Scientist: The target is a Pseudomonadota methylated-DNA--[protein]-cysteine S-methyltransferase, a DNA repair protein. Its sequence is: MKKTDQQCDVVFSTDLATIGLRFAGSKLIRVKYLDKQSAERALKTSQKAPPGKIAEAVKTKIEKYLEPGSKSKSIKVDVLLNVTPFQGEVLKQLQEIPYGETRSYGEIAKILKTSARAVGNACRNNPVPIIIPCHRVVAASGIGGYDGAKSGELLTIKRKLLMREGVSL

The starting binder is a nanobody: QVQLQESGGGLVQPGGSLRLSCIASGRTFSIDAMGWFRQVPGKERTFVSGIFTGDDDTYYVNSVKGRFTISRDRAKNTVYLQMNSLKPEDTAVYYCAALPSDLRGMYWGQGTQVTVSS

The two are predicted to dock like this:
């Protein structure tokens, strides 16, 4: 059976979303929010083959971090990023945003001497949301998009993350 | 600019109920979400429940699911937290919070004390 880029090594549900993870060896390479239909198929498939020890440990870290009453303000997971140098610069800026704070796309764009649109594209293509907090980047006049939002579900995830963090400026 | 006023706190016995209200007033921006946080002395303020103004979708911390219900009255800019089956561990100051659409930071109320004591 050929595996596709869409397959996840582990899939699990949280109050926030159903999340799929992919690994290269011991390092996390992808975090995906699954839509309702994909989640149903993926959860059914994952129950047939339990994840390995490293994948289970990362799943547990994410679950604990995302618990709605969690006191954890940071999460550290070994990641392997295969991104352009520019996207790497943007993701580095995202990692600087503290829990409970936001930055605008324009603010990051000024730092990197680029456009807000370019920063938005790099955020949208973040391979590991949650771990690298792209949800903390917002439009100057509003919440903005999240994870290439196709519907209210992804924007709802961003709102839940920002709400639980008690964001302040 | 935006002011949030909580009411409805008090002293109740375990198993009792309280209903908290929060009225938003003043210079109002569009609000994306409203909700409740709580704080025990010496501890950080933690999320309890939220409601999103676009679709009234709700979100709860696990320890209150099935016991607490958040709702709102769109016409009155008011959010409610119905708290049933209260436990001593629910004792805290409860803060109303609003997430404005312009994301200039959450607005907070001054808090209302809830005490659950036998």
């Amino acid at each position: 059976m050929k595996k596709t880029d869409q397959q996840c090594d582990v899939v699990f549900s949280t109050d926030l979303a159903t999340i799929g993870l992919r690994f290269a060896g011991s390092k996390l390479i992808r975090v995906k929010y699954l839509d309702k239909q994909s989640a149903e198929r993926a959860l059914k498939t994952s129950q047939k083959a339990p994840p390995g020890k490293i994948a289970e440990a990362v799943k547990t870290k994410i679950e604990k971090y995302l618990e709605p009453g969690s006191k954890s303000k940071s999460i550290k997971v070994d990641v392997l990023l295969n991104v352009t140098p520019f996207q790497g610069e943007v993701l580095k800026q995202l990692q600087e945003i503290p829990y409970g704070e936001t930055r605008s796309y324009g603010e990051i764009a000024k730092i990197l001497k680029t456009s807000a649109r370019a920063v938005g594209n790099a955020c949208r293509n973040n391979p590991v949301p949650i771990i690298i907090p792209c949800h903390r980047v917002v439009a100057a006049s509003g919440i903005g998009g999240y994870d290439g939002a196709k519907s209210g579900e992804l924007l709802t995830i961003k709102r839940k993350l920002l709400m639980r963090e008690g964001v302040s400026l | 600019q935006v002011q949030l006023q909580e009411s409805g706190g008090g002293l109740v016995q375990p198993g009792g109920s309280l209903r908290l209200s929060c009225i938003a007033s003043g210079r109002t921006f569009s609000i994306d979400a409203m909700g409740w946080f709580r704080q025990v002395p010496g501890k950080e303020r933690t999320f309890v429940s939220g409601i999103f103004t676009g679709d009234d979708d709700t979100y709860y911390v696990n320890s209150v699911k099935g016991r607490f219900t958040i709702s709102r009255d769109r016409a009155k800019n008011t959010v409610y937290l119905q708290m049933n089956s209260l436990k001593p561990e629910d004792t805290a100051v409860y803060y109303c919070a609003a997430l404005p659409s312009d994301l200039r930071g959450m607005y907070w109320g001054q808090g209302t004390q809830v005490t659950v004591s036998s």

With each chain numbered sequentially, where is the site?

Colleague: It covers the target's helix around R159 and M163, the tail from G166 to L169, and loops bearing P68, K73 and V138. All structures and binding outcomes here are computer predictions, not measurements.

Scientist: Round one substitutes R to E at binder position 104, in CDR3, where arginine grazes the target's L169. Is that a stronger or weaker predicted candidate?

Colleague: Much weaker, and no reliable pose emerges. Reversing the charge may be responsible.

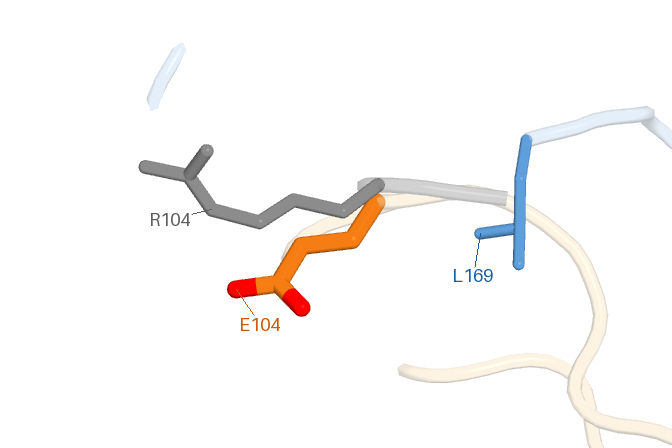
R to E at 104 near target L169, with old side chain gray, new orange and target residues blue. These views use one predicted model apiece and draw its polar contacts as dashes; the text counts only contacts that most of the models share.

Scientist: Next come D to Y at 57 and M to L at 106. D57 brushes target T156 and K160; M106 lies against M163, G166 and V167. Would the pair disrupt binding?

Colleague: Yes, severely, the prediction says. With no dependable pose, neither substitution can be singled out.

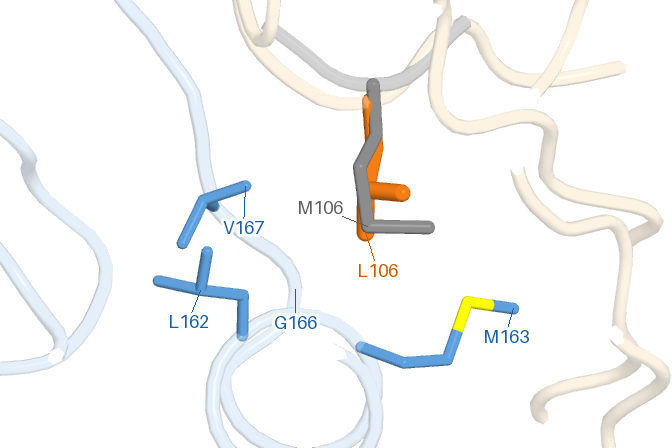
M to L at 106, overlaid on the earlier pose, with target L162, M163, G166 and V167.

Scientist: Now F to E at 52, in CDR2, where the ring rests on target R159 and K160. True or false: predicted binding falls below the running best.

Colleague: False; it improves, and E52 is carried forward. Glutamate touches T156 and forms a salt bridge with R159, so an acid probably suits this basic patch better. The binder's L99 also gains contact with R159.

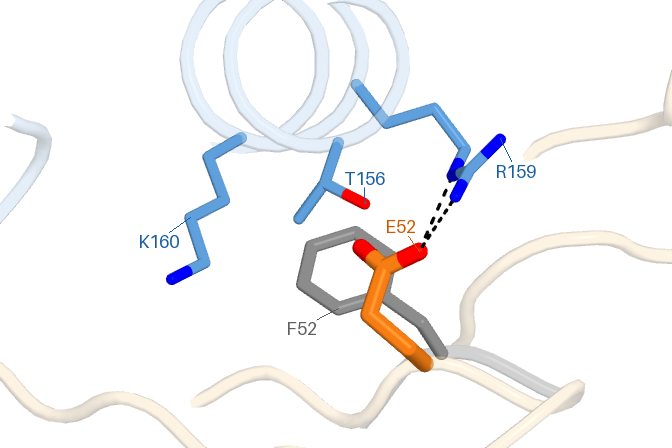
F to E at 52, with target T156, R159 and K160.

Scientist: Then E back to F at 52, with P to L at 100, where proline has no lasting target contact. Does this retain less predicted affinity?

Colleague: Yes, far less. F52 returns to R159 and K160, while L100 finds no partner. Losing the salt bridge plausibly hurts, but the proline's removal could too.

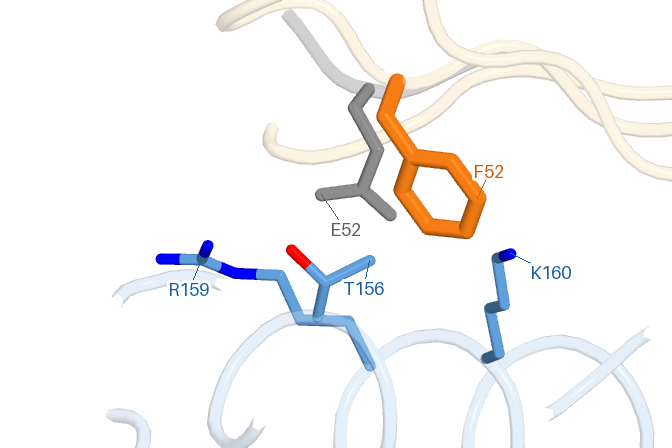
E to F at 52, with target T156, R159 and K160.

Scientist: Take G to L at 105, where glycine skims target V167, S168 and L169. Claim: the variant and the running best bind about equally.

Colleague: False; it is predicted to bind far worse, without a credible pose to show why.

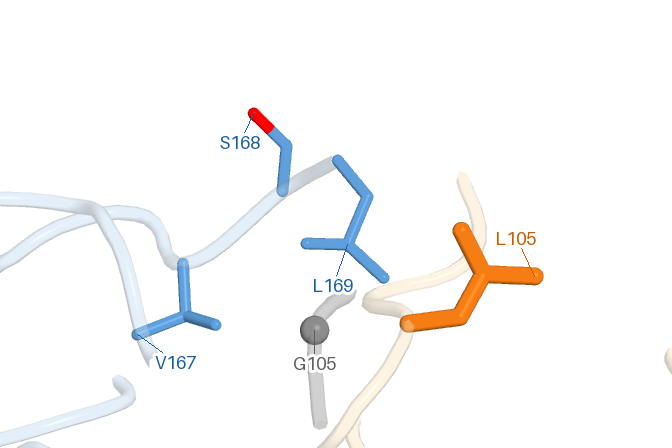
G to L at 105, with target V167, S168 and L169.

Scientist: And G to V at 105, beside that same tail: stronger or weaker?

Colleague: Much weaker in the prediction, again with no settled pose. This version of the loop may accommodate branched side chains poorly.

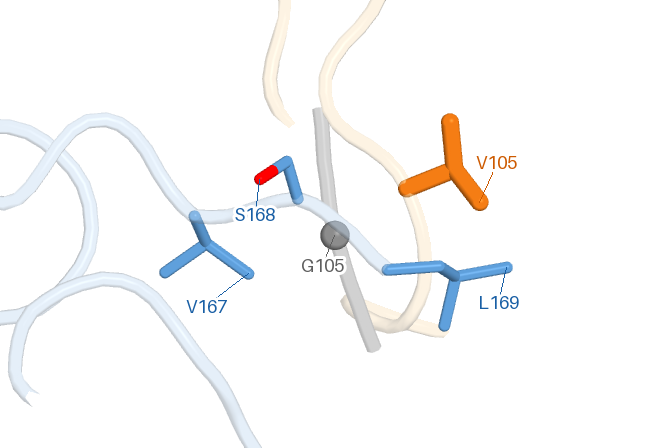
G to V at 105, with target V167, S168 and L169.

Scientist: Consider R to K at 104. In the running best, arginine touches target V138 and pairs with target E107. Would this disrupt binding?

Colleague: No, predicted binding looks undisturbed, and arginine stays. K104 touches V138 and A140 and makes hydrogen bonds with T102 and the A140 backbone. Given glutamate's result, positive charge seems preferred.

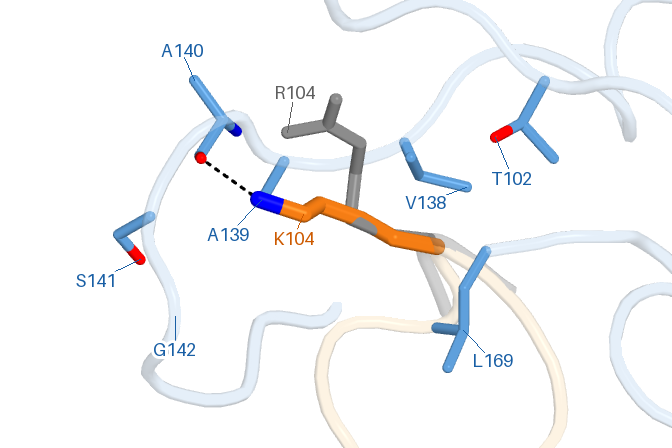
R to K at 104, with target T102, V138 to G142, and L169.

Scientist: This round combines A to I at 33 and Y to M at 59. A33 hardly reaches target M163; Y59 lies on K160 and M163. True or false: the binder now binds less well.

Colleague: False; it is predicted to bind better, and both are kept. I33 presses against R159 and M163, while M59 retains only K160. Isoleucine may fill space that alanine leaves empty, though the credit can't be divided.

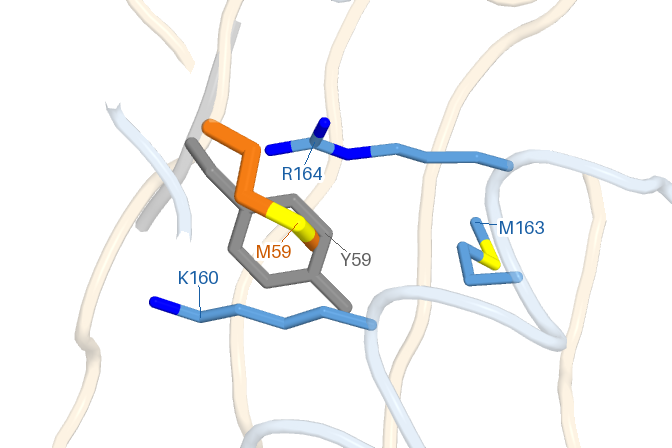
Y to M at 59, with target K160, M163 and R164.

Scientist: Now M to L at 106 alone. Methionine contacts target M163, G166 and V167, with a backbone hydrogen bond to V167. Is less affinity retained?

Colleague: No, more is predicted, so L106 joins the running best. It keeps M163, G166 and the hydrogen bond, and the binder's Y107 gains L169. The less flexible leucine may fit more snugly. That casts suspicion on tyrosine at 57 in round two, although the background differs.

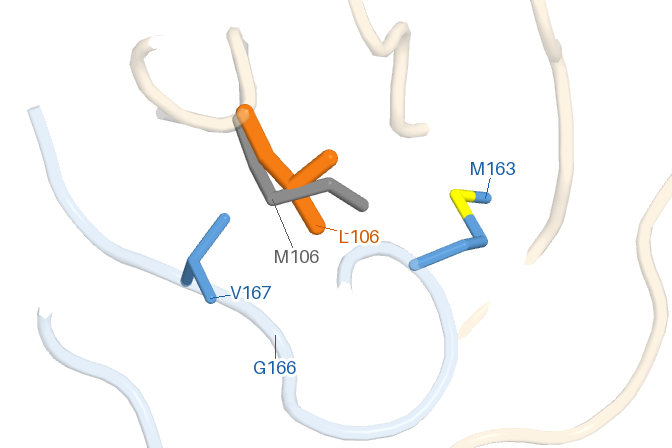
M to L at 106, with target M163, G166 and V167.

Scientist: Next is L to R at 103, where leucine nestles among target V138, K158, R159 and L162. Claim: the two bind about equally.

Colleague: False; predicted binding is worse. R103 only grazes S141, G142 and I143, and the binder's D32, I33 and L99 lose their R159 contacts. A hydrophobic niche edged with positive charges probably rejects arginine.

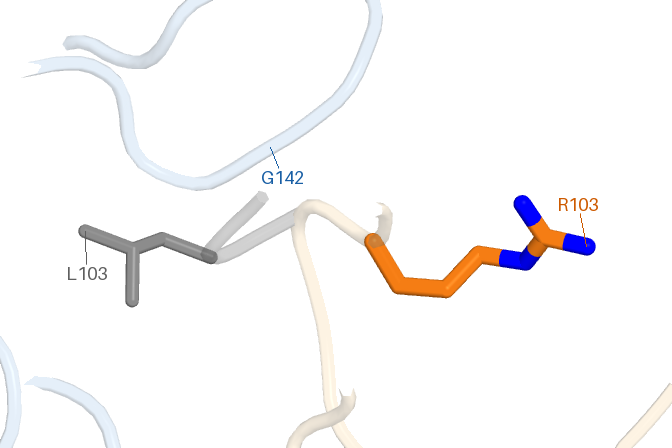
L to R at 103 near target G142, with the old binder overlaid on the new pose.

Scientist: What about P to A at 100, which makes no consistent target contact? Stronger or weaker?

Colleague: Weaker, as modelled. Alanine makes none either, but the binder's D32 loses its salt bridge to R159. Proline's rigidity may help shape CDR3.

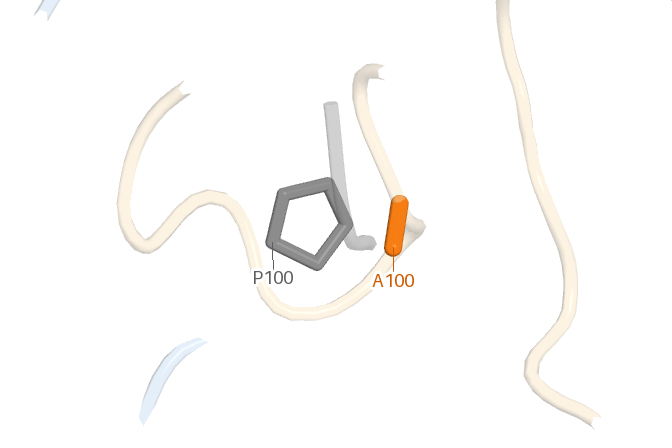
P to A at 100, with no target residue close enough to draw.

Scientist: Would Y to I at 107, where tyrosine leans on target L169, disrupt binding?

Colleague: Yes, predicted binding drops. I107 has no stable contact, and the binder's L103 loses R159. Isoleucine may lack the reach or support the loop less well.

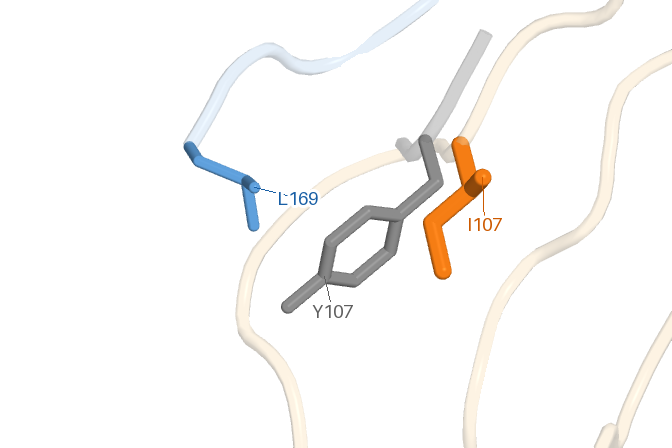
Y to I at 107, with target L169.

Scientist: Then L to D at 106, where leucine covers target M163 and G166 and bonds to V167's backbone. True or false: it binds less well.

Colleague: True, far less well by prediction, with no trustworthy pose. Burying a charge against this nonpolar surface is probably costly.

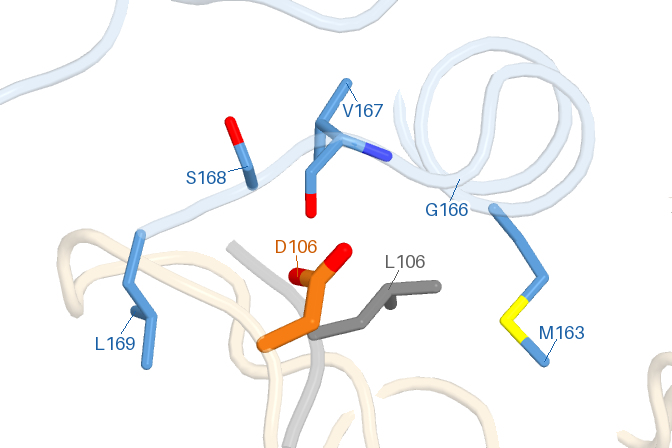
L to D at 106, overlaid on the earlier pose, with target M163 and G166 to L169.

Scientist: In CDR1, take F to S at 29 and D to L at 32. F29 has no regular target contact; D32 forms a salt bridge with R159. Does predicted affinity fall?

Colleague: No, it is about the same, and neither is kept. S29 stays out of contact, and L32 lies against R159 without the bridge. That bridge seems dispensable here, perhaps because the binder's E52 supplies another.

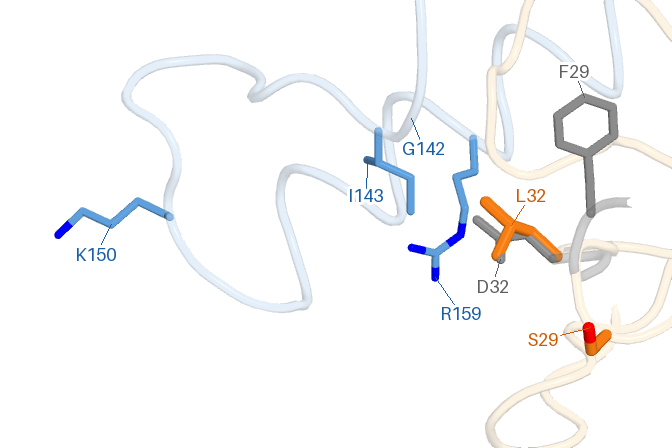
D to L at 32 and F to S at 29, with target G142, I143, K150 and R159.

Scientist: Now G to W at 105, where glycine still skims the target's tail. Claim: binding is about equal.

Colleague: False; it is predicted to be worse. W105 settles on S168 and L169, while the binder's Y107 loses L169. The rigid ring may crowd the tail.

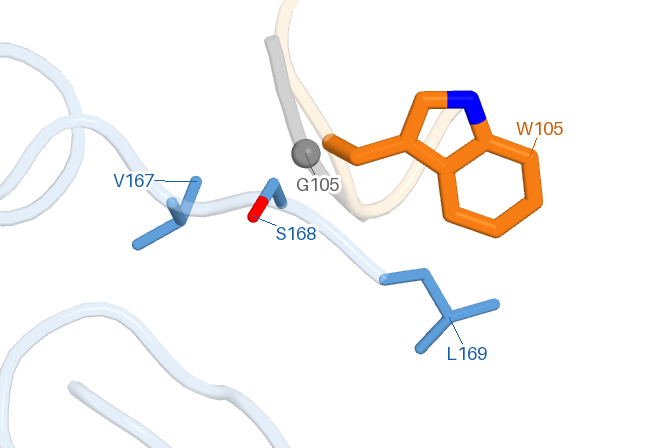
G to W at 105, with target V167, S168 and L169.

Scientist: And G to M at 105, in that same spot: stronger or weaker?

Colleague: Neither; the prediction is about equivalent, so glycine stays. M105 also takes S168 and L169 as Y107 loses L169, so those contacts don't explain the difference from tryptophan. A flexible, unbranched chain may adapt better, though leucine and valine belong to an earlier background.

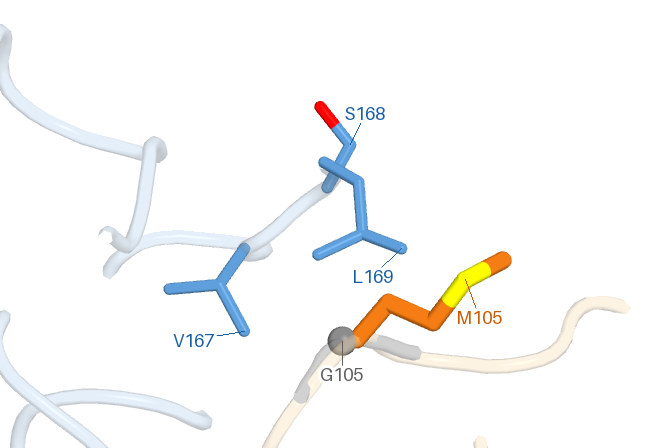
G to M at 105, with target V167, S168 and L169.

Scientist: Take D to L at 32 with L to R at 103. D32 pairs with target R159; L103 sits among V138, K158, R159 and L162. Would this disrupt binding?

Colleague: Yes, predicted binding falls sharply. L32 still touches R159, but R103 leaves the niche for L169. Arginine hurts on its own, and losing the salt bridge may compound that.

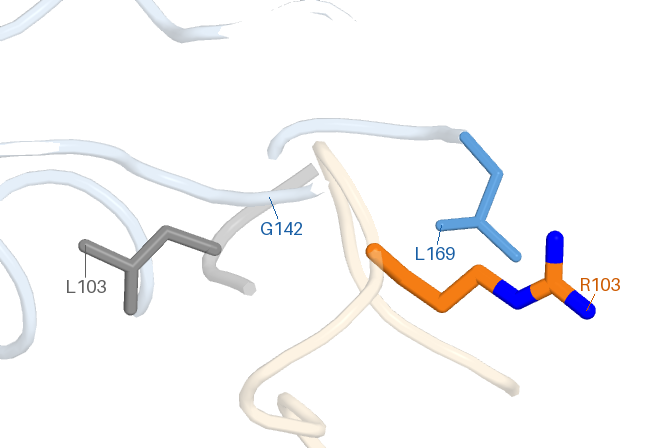
L to R at 103 near target G142 and L169, with the old binder overlaid on the new pose.

Scientist: Which design is best overall?

Colleague: The one from round nine, carrying I33, E52, M59 and L106. It is predicted to bind far better than the start, with a confidently modelled interface. Its sequence is: QVQLQESGGGLVQPGGSLRLSCIASGRTFSIDIMGWFRQVPGKERTFVSGIETGDDDTMYVNSVKGRFTISRDRAKNTVYLQMNSLKPEDTAVYYCAALPSDLRGLYWGQGTQVTVSS

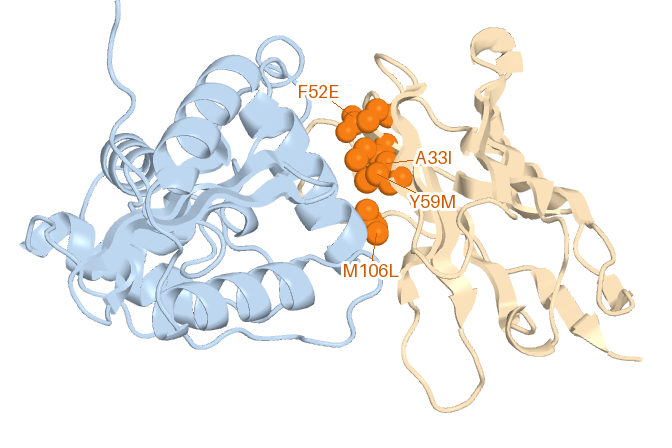
The final complex, with target pale blue, binder pale orange and substituted side chains as orange spheres.

Scientist: So what does this target want from a binder?

Colleague: The predictions favor acids facing its basic helix and hydrophobic side chains around M163. The binder's E52 and D32 pair with R159, though D32 seems less essential, and D57 pairs with K160. I33, L106 and the framework's F37 and F47 surround M163, while M59 rests on K160. Further out, the framework's E44 pairs with K73 and V61 meets P68.

In CDR3, they favor leucine at 103 for the niche by V138 and L162, proline at 100, a positive charge at 104, and tyrosine at 107 against L169. Position 105 does best with glycine or methionine. They argue against arginine at 103, acids at 104 or 106, and branched or bulky aromatic side chains at 105.